# Side-chain swaps in a minibinder against an Oppiidae galectin

Target sequence: MSKAKTIFTELLSVSYPSLPFFKWIPEGVNVGTVVYIEGFAPQMCTKFTIDLIDGPDIEERTWKHSDIPFGMCIMFEDKLFIGNTRRDGEWGQPYKEIFTAIRRGDNFQMKIIVEEKYYKVIINGKSIVYQHRMNTDRAKQLRIEGSIVIKRIEFRHGNDYHFTPLDCY

Starting binder, 79 residues: MPPGRWEIFKVTVRDTGRRFIAIVFVEDDDKYFVKVRDGNRVYRIFVDDGNFTDFDDVDVDDDVKEAVRAAIEAVKRYL

A model of the two together, with the target as the first chain:
């Protein structure tokens, strides 16, 4: 074949992905980017993290030294939300807040919304903001890891998704 | 019981500018059921070890076939 078609694929939604989960965001996140997650926190879960990473393609899986415009962690036993930024290999001053909006043994819903001046994290109706410390276009990978079960992730921009598996049955 | 495993992609063929929504249901190793939305039209395609069967008995053009192949390759990154 002398020439193959140039095809671009963008993940819009996934059910029950394995953790750690990685997604490449070629242009980085921008105002209006929304990551929606439906999850379940098993009774024995300890924590989970979500990182927006300034790093190479998902296949390299090398983020040890990457800058992290926004990383968050939910620690269930300590009842903490922790948000931070990693720059030049060093974490900055952590943002910490008491967090109890997810109970072990329960389902949860959350969104990460990129707004002009902050990330807005909404979890079961609880809202947390994290002021930008780096340009959002540096956030080129999403990483999720931890002892939760993710039922569904949706990637949106300004609008709800337009097509679901339920519409196909 | 959890619903079945699925992934949804936007697939763009840059040569023609056509855009599809592809829903890939992972049935088993190398077995996929793919629904492809092209505007108001939906194709339903079973793929078994790379072999396509179109359930709608409609001739599927090359762009749709390539979108199905690309979506399946993308699914493999997240299995």
């Amino acid at each position: 074949m002398s020439k193959a078609k140039t095809i671009f694929t963008e993940l819009l939604s996934v059910s029950y992905p394995s953790l750690p989960f990685f997604k490449w965001i070629p242009e980085g996140v921008n105002v209006g980017t929304v990551v929606y997650i439906e999850g379940f926190a098993p009774q024995m879960c300890t924590k989970f993290t979500i990182d927006l990473i300034d790093g190479p393609d998902i296949e390299e899986r090398t983020w040890k030294h990457s800058d992290i415009p926004f990383g968050m962690c939910i620690m269930f036993e300590d009842k903490l939300f922790i948000g931070n930024t990693r720059r030049d290999g060093e974490w900055g001053q952590p943002y910490k807040e008491i967090f109890t909006a997810i109970r072990r043994g329960d389902n949860f819903q959350m969104k990460i919304i990129v707004e002009e001046k902050y990330y807005k994290v909404i979890i079961n109706g609880k809202s947390i903001v994290y002021q930008h410390r780096m340009n959002t276009d540096r956030a080129k990978q999403l990483r999720i890891e931890g002892s939760i079960v993710i039922k569904r992730i949706e990637f949106r921009h300004g609008n709800d998704y337009h097509f679901t598996p339920l519409d196909c049955y | 019981m959890p619903p079945g495993r699925w992934e949804i992609f936007k697939v763009t063929v840059r040569d023609t500018g056509r855009r599809f929504i592809a829903i890939v249901f992972v049935e088993d190793d190398d077995k996929y059921f793919v629904k492809v939305r092209d505007g108001n039209r939906v194709y339903r395609i079973f793929v078994d070890d790379g072999n396509f069967t179109d359930f709608d008995d409609v001739d599927v053009d090359d762009d749709v076939k390539e979108a199905v192949r690309a979506a399946i390759e993308a699914v493999k990154r997240y299995l």

The target is a galectin from Oppiidae, possibly a single domain of it. The site runs along target residues Lys5 to Ser18 and takes in Phe21 to Lys23, Arg152 and the tail from Phe163 to Tyr169. The binder's first strand pairs with this target edge through backbone hydrogen bonds. Its next two strands face the tail, and its helix reaches target Lys5, Ile7, Leu11 and Phe21.

All structures and outcomes here are computed, and none has been checked by experiment. Each variant is built on the working design, the best so far, and compared with it.

## 1. P2Q and K10I

Predicted affinity falls sharply. Binder Pro2, in a loop, has no lasting target contact. Binder Lys10, on the first strand, pairs backbones with target Glu10, forms a salt bridge to it and lies against target Leu12. Isoleucine cannot keep that bridge, a plausible cause, but the variant has no reliable pose and the swaps are not separated. Both are dropped.

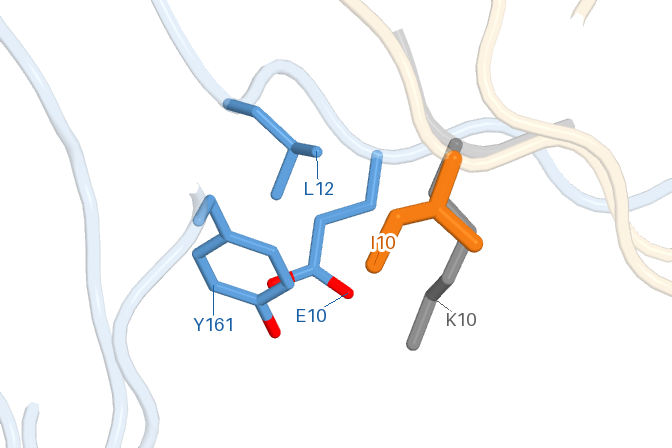
K10I near target Glu10, Leu12 and Tyr161, with the old side chain gray, the new one orange and target residues blue. In every panel, a dashed line is a polar contact in that particular model; the text goes by what most predictions agree on, which may be fewer bonds.

## 2. E66V and A74S

This pair is predicted to impair binding. On the binder helix, Val66 rests on target Lys5 and Ile7 as Glu66 does. Ser74 hydrogen-bonds to target Thr9, which Ala74 only grazes, and binder Val13 gains contact with target Ile7. The contacts do not explain the decline, though removing a negative charge near target Lys5 may contribute. Neither swap stays.

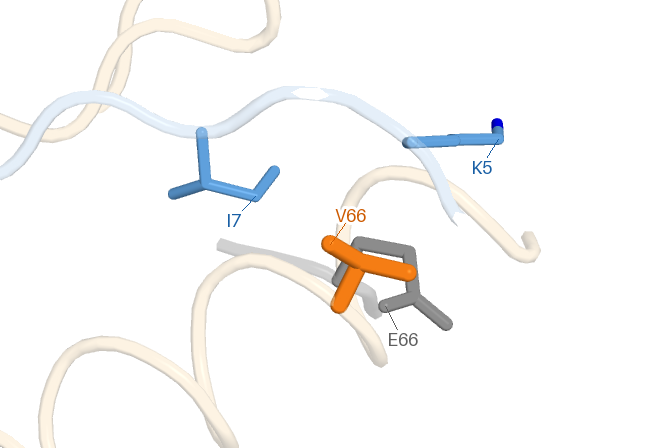
E66V beside target Lys5 and Ile7.

## 3. V13A and A71K

Computed binding drops steeply. Binder Val13, on the first strand, brushes target Lys5, Thr6 and Ile7, while helix residue Ala71 brushes target Thr9. One swap removes bulk and the other adds a long, charged side chain. With no dependable pose, the cause stays open, and the pair is discarded.

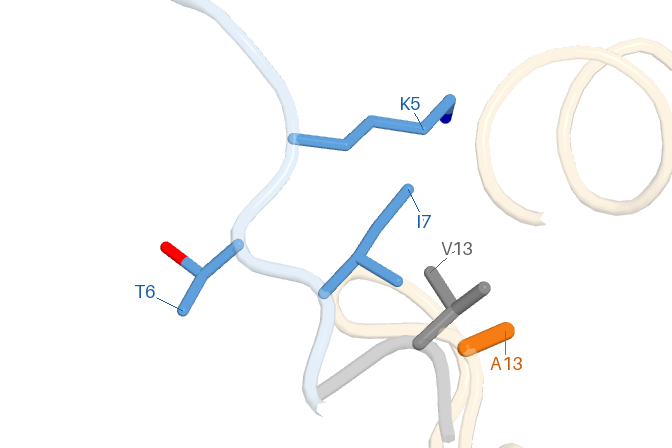
V13A near target Lys5, Thr6 and Ile7, with the variant laid onto the earlier design's pose.

## 4. R5I and K35R

The variant is far less likely to bind, by the model. Binder Arg5, in a loop, hydrogen-bonds to the backbone of target Ser15, which an isoleucine side chain cannot do. Binder Lys35, on the third strand, leans on target Cys168, and arginine keeps its charge with a broader tip. No trustworthy pose emerges to tell the effects apart. The working design is unchanged.

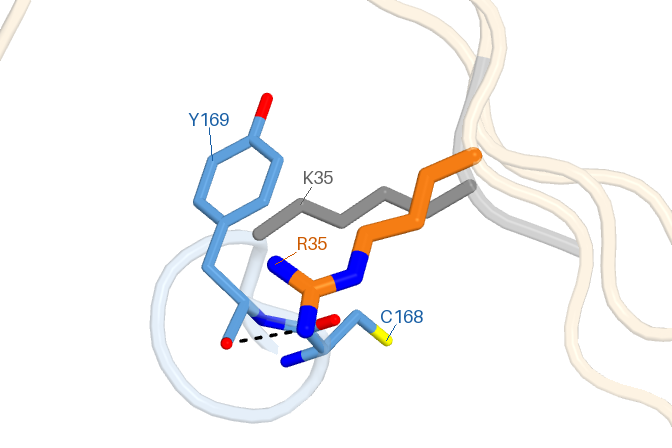
K35R beside target Cys168 and Tyr169.

## 5. F25I and Y78F

These swaps score far below the working design in predicted binding. Binder Phe25, on the second strand, covers target Pro165, and helix residue Tyr78 sits against target Leu11 and Phe21. Losing the ring at 25 or the hydroxyl at 78 could matter, but the model cannot place the variant with confidence. Both original residues stay.

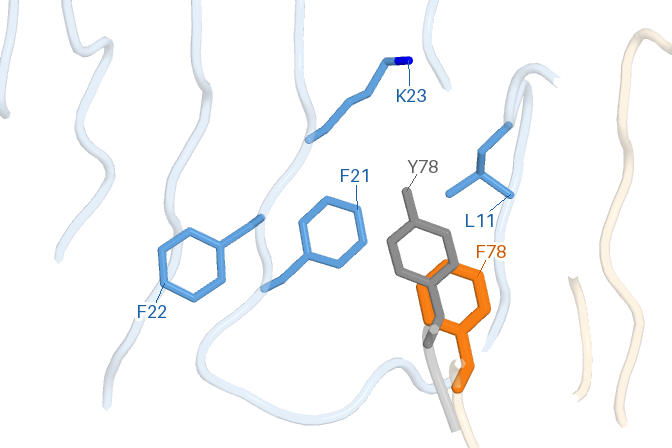
Y78F among target Leu11, Phe21, Phe22 and Lys23.

## 6. R5I and V13N

Predicted affinity holds about level. Binder Ile5 gives up the hydrogen bond to target Ser15 and only skims it, while binder Asn13 settles against target Ile7. Binder Asp15 gains contact with target Thr6, and binder Asp63 loses its salt bridge to target Lys5. R5I is tolerated in this company, which casts suspicion on K35R, or the combination, in variant 4. Neither swap is adopted.

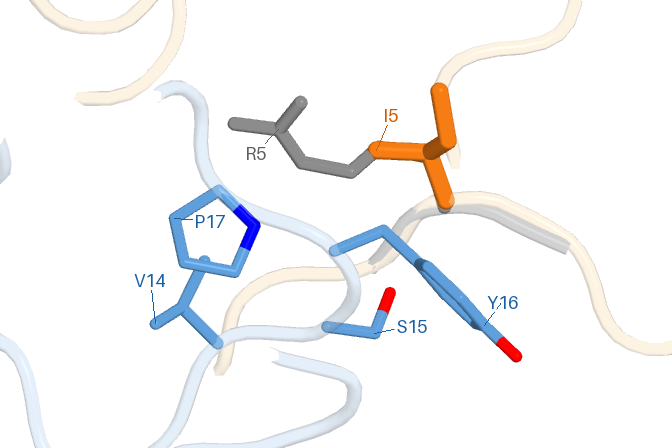
R5I beside target Val14, Ser15, Tyr16 and Pro17.

## 7. D15E

Computed binding is essentially unchanged. Binder Asp15, in the loop after the first strand, hardly reaches target Lys5 and Thr6. The longer glutamate contacts both and hydrogen-bonds to the backbone and side chain of Thr6. Such bonds at the edge of the site may do little more than replace bonds to water. Asp15 stays.

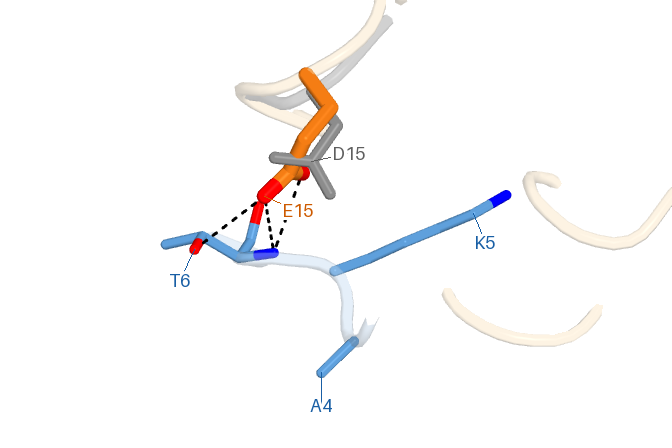
D15E near target Ala4, Lys5 and Thr6.

## 8. R37A

Predicted affinity falls. Binder Arg37, on the third strand, lies against target Phe163, whereas alanine makes no persistent contact. The long side chain probably helps by covering that aromatic ring, so Arg37 is retained.

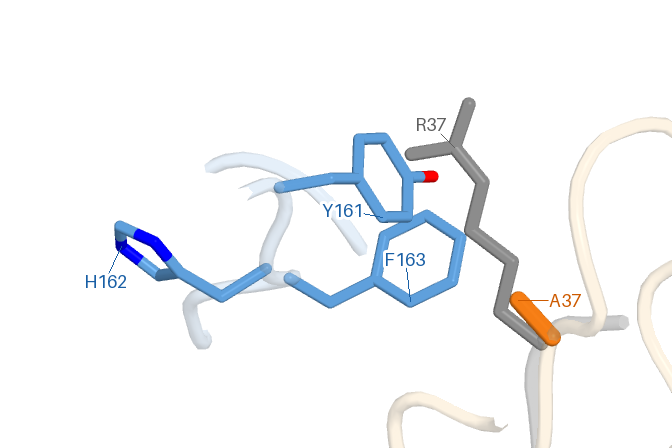
R37A near target Tyr161, His162 and Phe163.

## 9. F33Y

The variant scores about even with the working design in predicted binding. At binder position 33, on the third strand, neither ring keeps contact with the target, so the added hydroxyl seems to have little to offer. Elsewhere, binder Arg5 picks up contact with target Tyr16. The swap is left out.

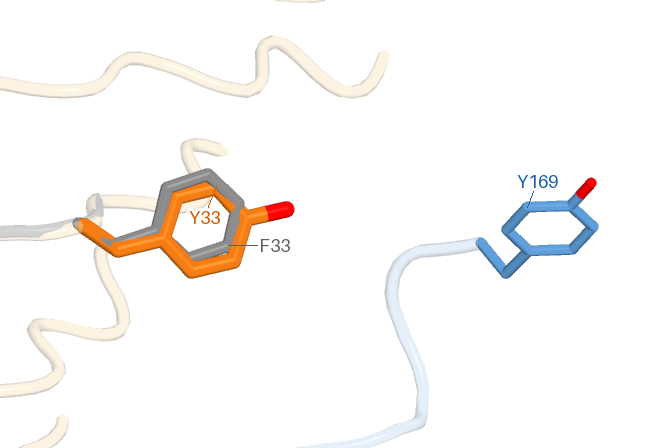
F33Y with target Tyr169.

## 10. K10R and T12R

Together these are predicted to improve binding. On the first strand, binder Arg10 keeps the lysine's contacts with target Glu10 and Leu12 and adds a salt bridge to target Glu27. Binder Arg12 pairs backbones with target Phe8, as threonine does.

The pose also shifts. Binder Glu7 gains hydrogen bonds to target Ser13 and Ser15. Binder Trp6 loses its packing on target Ser13 and Val14 and its backbone pairing with Ser15, but its backbone now bonds to target Arg152. More positive charge near the target's glutamates may explain the gain, though neither swap is tested alone. Both enter the working design.

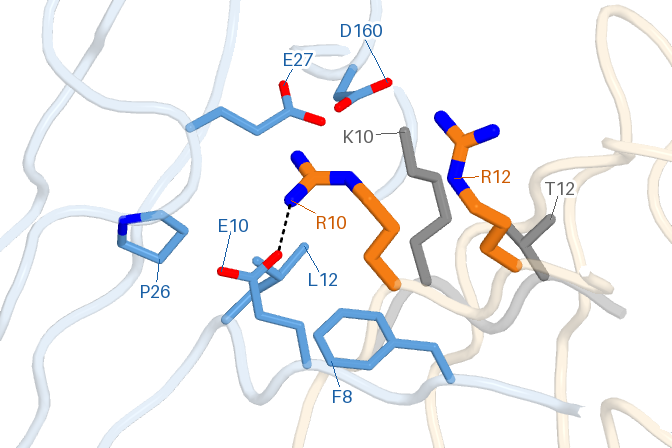
K10R and T12R near target Phe8, Glu10, Leu12 and Glu27.

## 11. V13G

Computed binding goes down by a wide margin. Binder Val13 lightly touches target Lys5, Thr6 and Ile7, while glycine grazes only Thr6. The pose moves: binder Trp6 regains backbone pairing with target Ser15 but loses target Pro165 and Arg152. Since asparagine is tolerated here in variant 6, the trouble may be glycine's flexibility loosening the strand. Val13 remains.

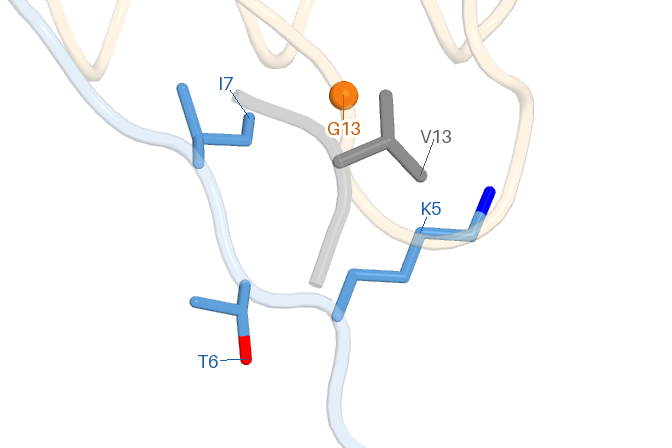
V13G beside target Lys5, Thr6 and Ile7.

## 12. R10Y

This swap is predicted to impair binding severely. Binder Arg10 forms salt bridges to target Glu10 and Glu27, which neutral tyrosine cannot replace, and the variant finds no convincing pose. Together with variant 1, this suggests that binder position 10 needs a positive charge. Arg10 is kept.

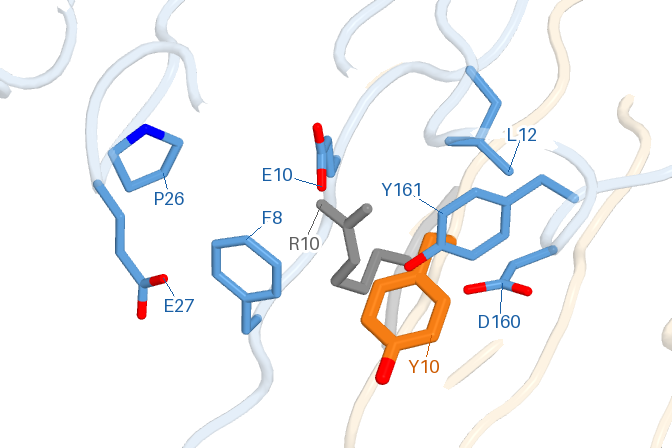
R10Y near target Glu10, Leu12 and Glu27.

## 13. E7M

Predicted affinity rises. Binder Glu7, on the first strand, hydrogen-bonds to target Ser13 and Ser15 and forms a salt bridge with target Arg152. Methionine trades these for packing against target Leu11 and Val14. Binder Trp6 recovers its packing on target Ser13 and Val14 and its backbone pairing with Ser15, while losing its bond to Arg152. Binder Ile8 loses a hydrogen bond to target Ser13 and contact with target Glu154.

Covering the nonpolar patch and restoring the pairing appear to outweigh the lost polar contacts. Met7 joins the working design.

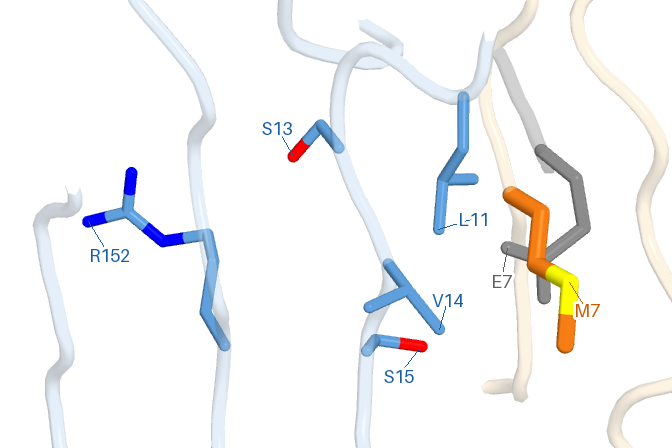
E7M among target Leu11, Ser13, Val14, Ser15 and Arg152.

## 14. F9H and A74H

By the model, this variant is much less likely to bind. On the first strand, binder His9 contacts target Glu10 and Leu11 as Phe9 does. On the helix, His74 presses on target Thr9 and Leu11, where alanine scarcely meets Thr9. Binder Lys35 and Val42 gain contact with target Cys168, and binder Glu66 loses target Ile7. Polar rings may be poor neighbors for Leu11, but the cost cannot be assigned to either one. Both are dropped.

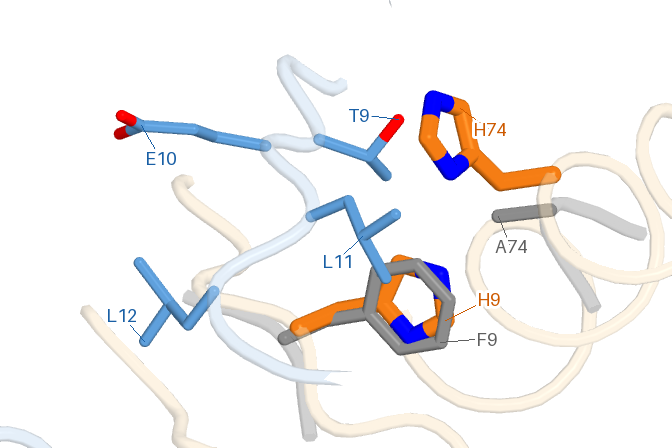
F9H and A74H beside target Thr9, Glu10, Leu11 and Leu12.

## 15. I8T and V13A

Computed binding barely moves. On the first strand, binder Thr8 keeps its backbone pairing with target Leu12 and Ser13 and gains a hydrogen bond to Ser13. It loses isoleucine's packing on target Ser13, Phe163 and Thr164, but binder Ile23 leaves target Cys168 for the latter two, perhaps compensating. Binder Ala13 loosens contact with target Ile7, and binder Asp63 loses its bridge to target Lys5.

Alanine is tolerated at 13 here, hinting that A71K, or the combination, causes the drop in variant 3, though the backgrounds differ. Neither swap is carried forward.

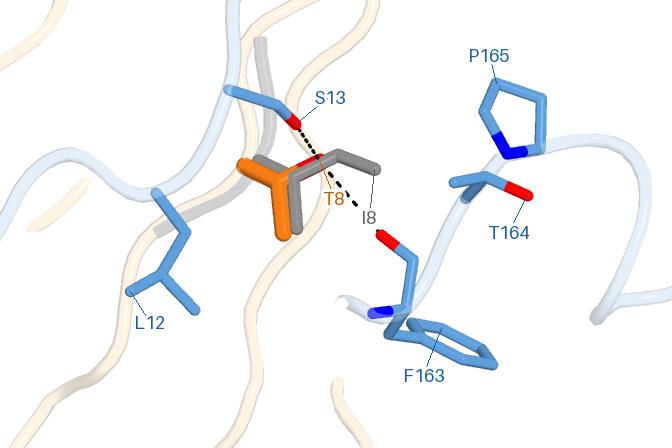
I8T near target Leu12, Ser13, Phe163, Thr164 and Pro165.

## The final design

The best design is variant 13, carrying E7M, K10R and T12R. Its predicted binding is far above that of the start, and its interface is modelled with confidence.

Final sequence: MPPGRWMIFRVRVRDTGRRFIAIVFVEDDDKYFVKVRDGNRVYRIFVDDGNFTDFDDVDVDDDVKEAVRAAIEAVKRYL

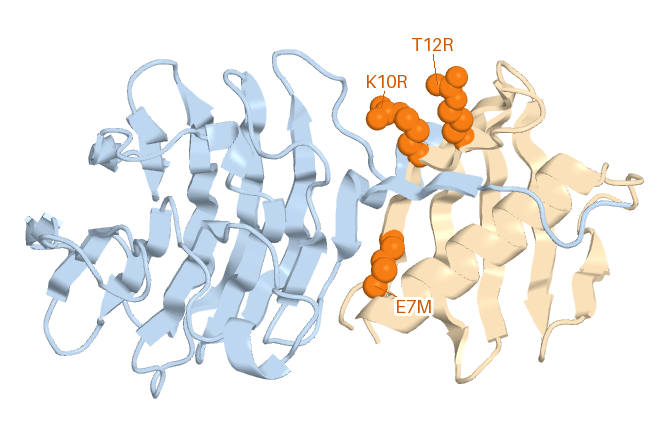
The final complex, with the target pale blue, the binder pale orange and side chains that differ from the start as orange spheres.

## What this target wants

The predictions favor a binder strand, positions 6 to 14, that pairs with the target edge from Ser15 back to Thr6. Along it, they prefer nonpolar methionine to glutamate at binder position 7, against target Leu11 and Val14. They favor a positive side chain at 10, facing target Glu10, with arginines at 10 and 12 helping as a pair. The bridge to target Glu27 does not persist in the final model.

Around the strand, a long side chain at binder position 37 is preferred to alanine. In the final model, Arg37 reaches target Asp167 and Cys168. Binder Trp6 and Phe25 cover target Pro165, while binder Phe9 and Tyr78 flank target Leu11. These aromatics look worth keeping, though none is tested alone.

The predictions argue against glycine at binder position 13, an uncharged residue at 10 and the histidine pair at 9 and 74. Extra hydrogen bonds at the rim, as with D15E, bring no clear predicted gain.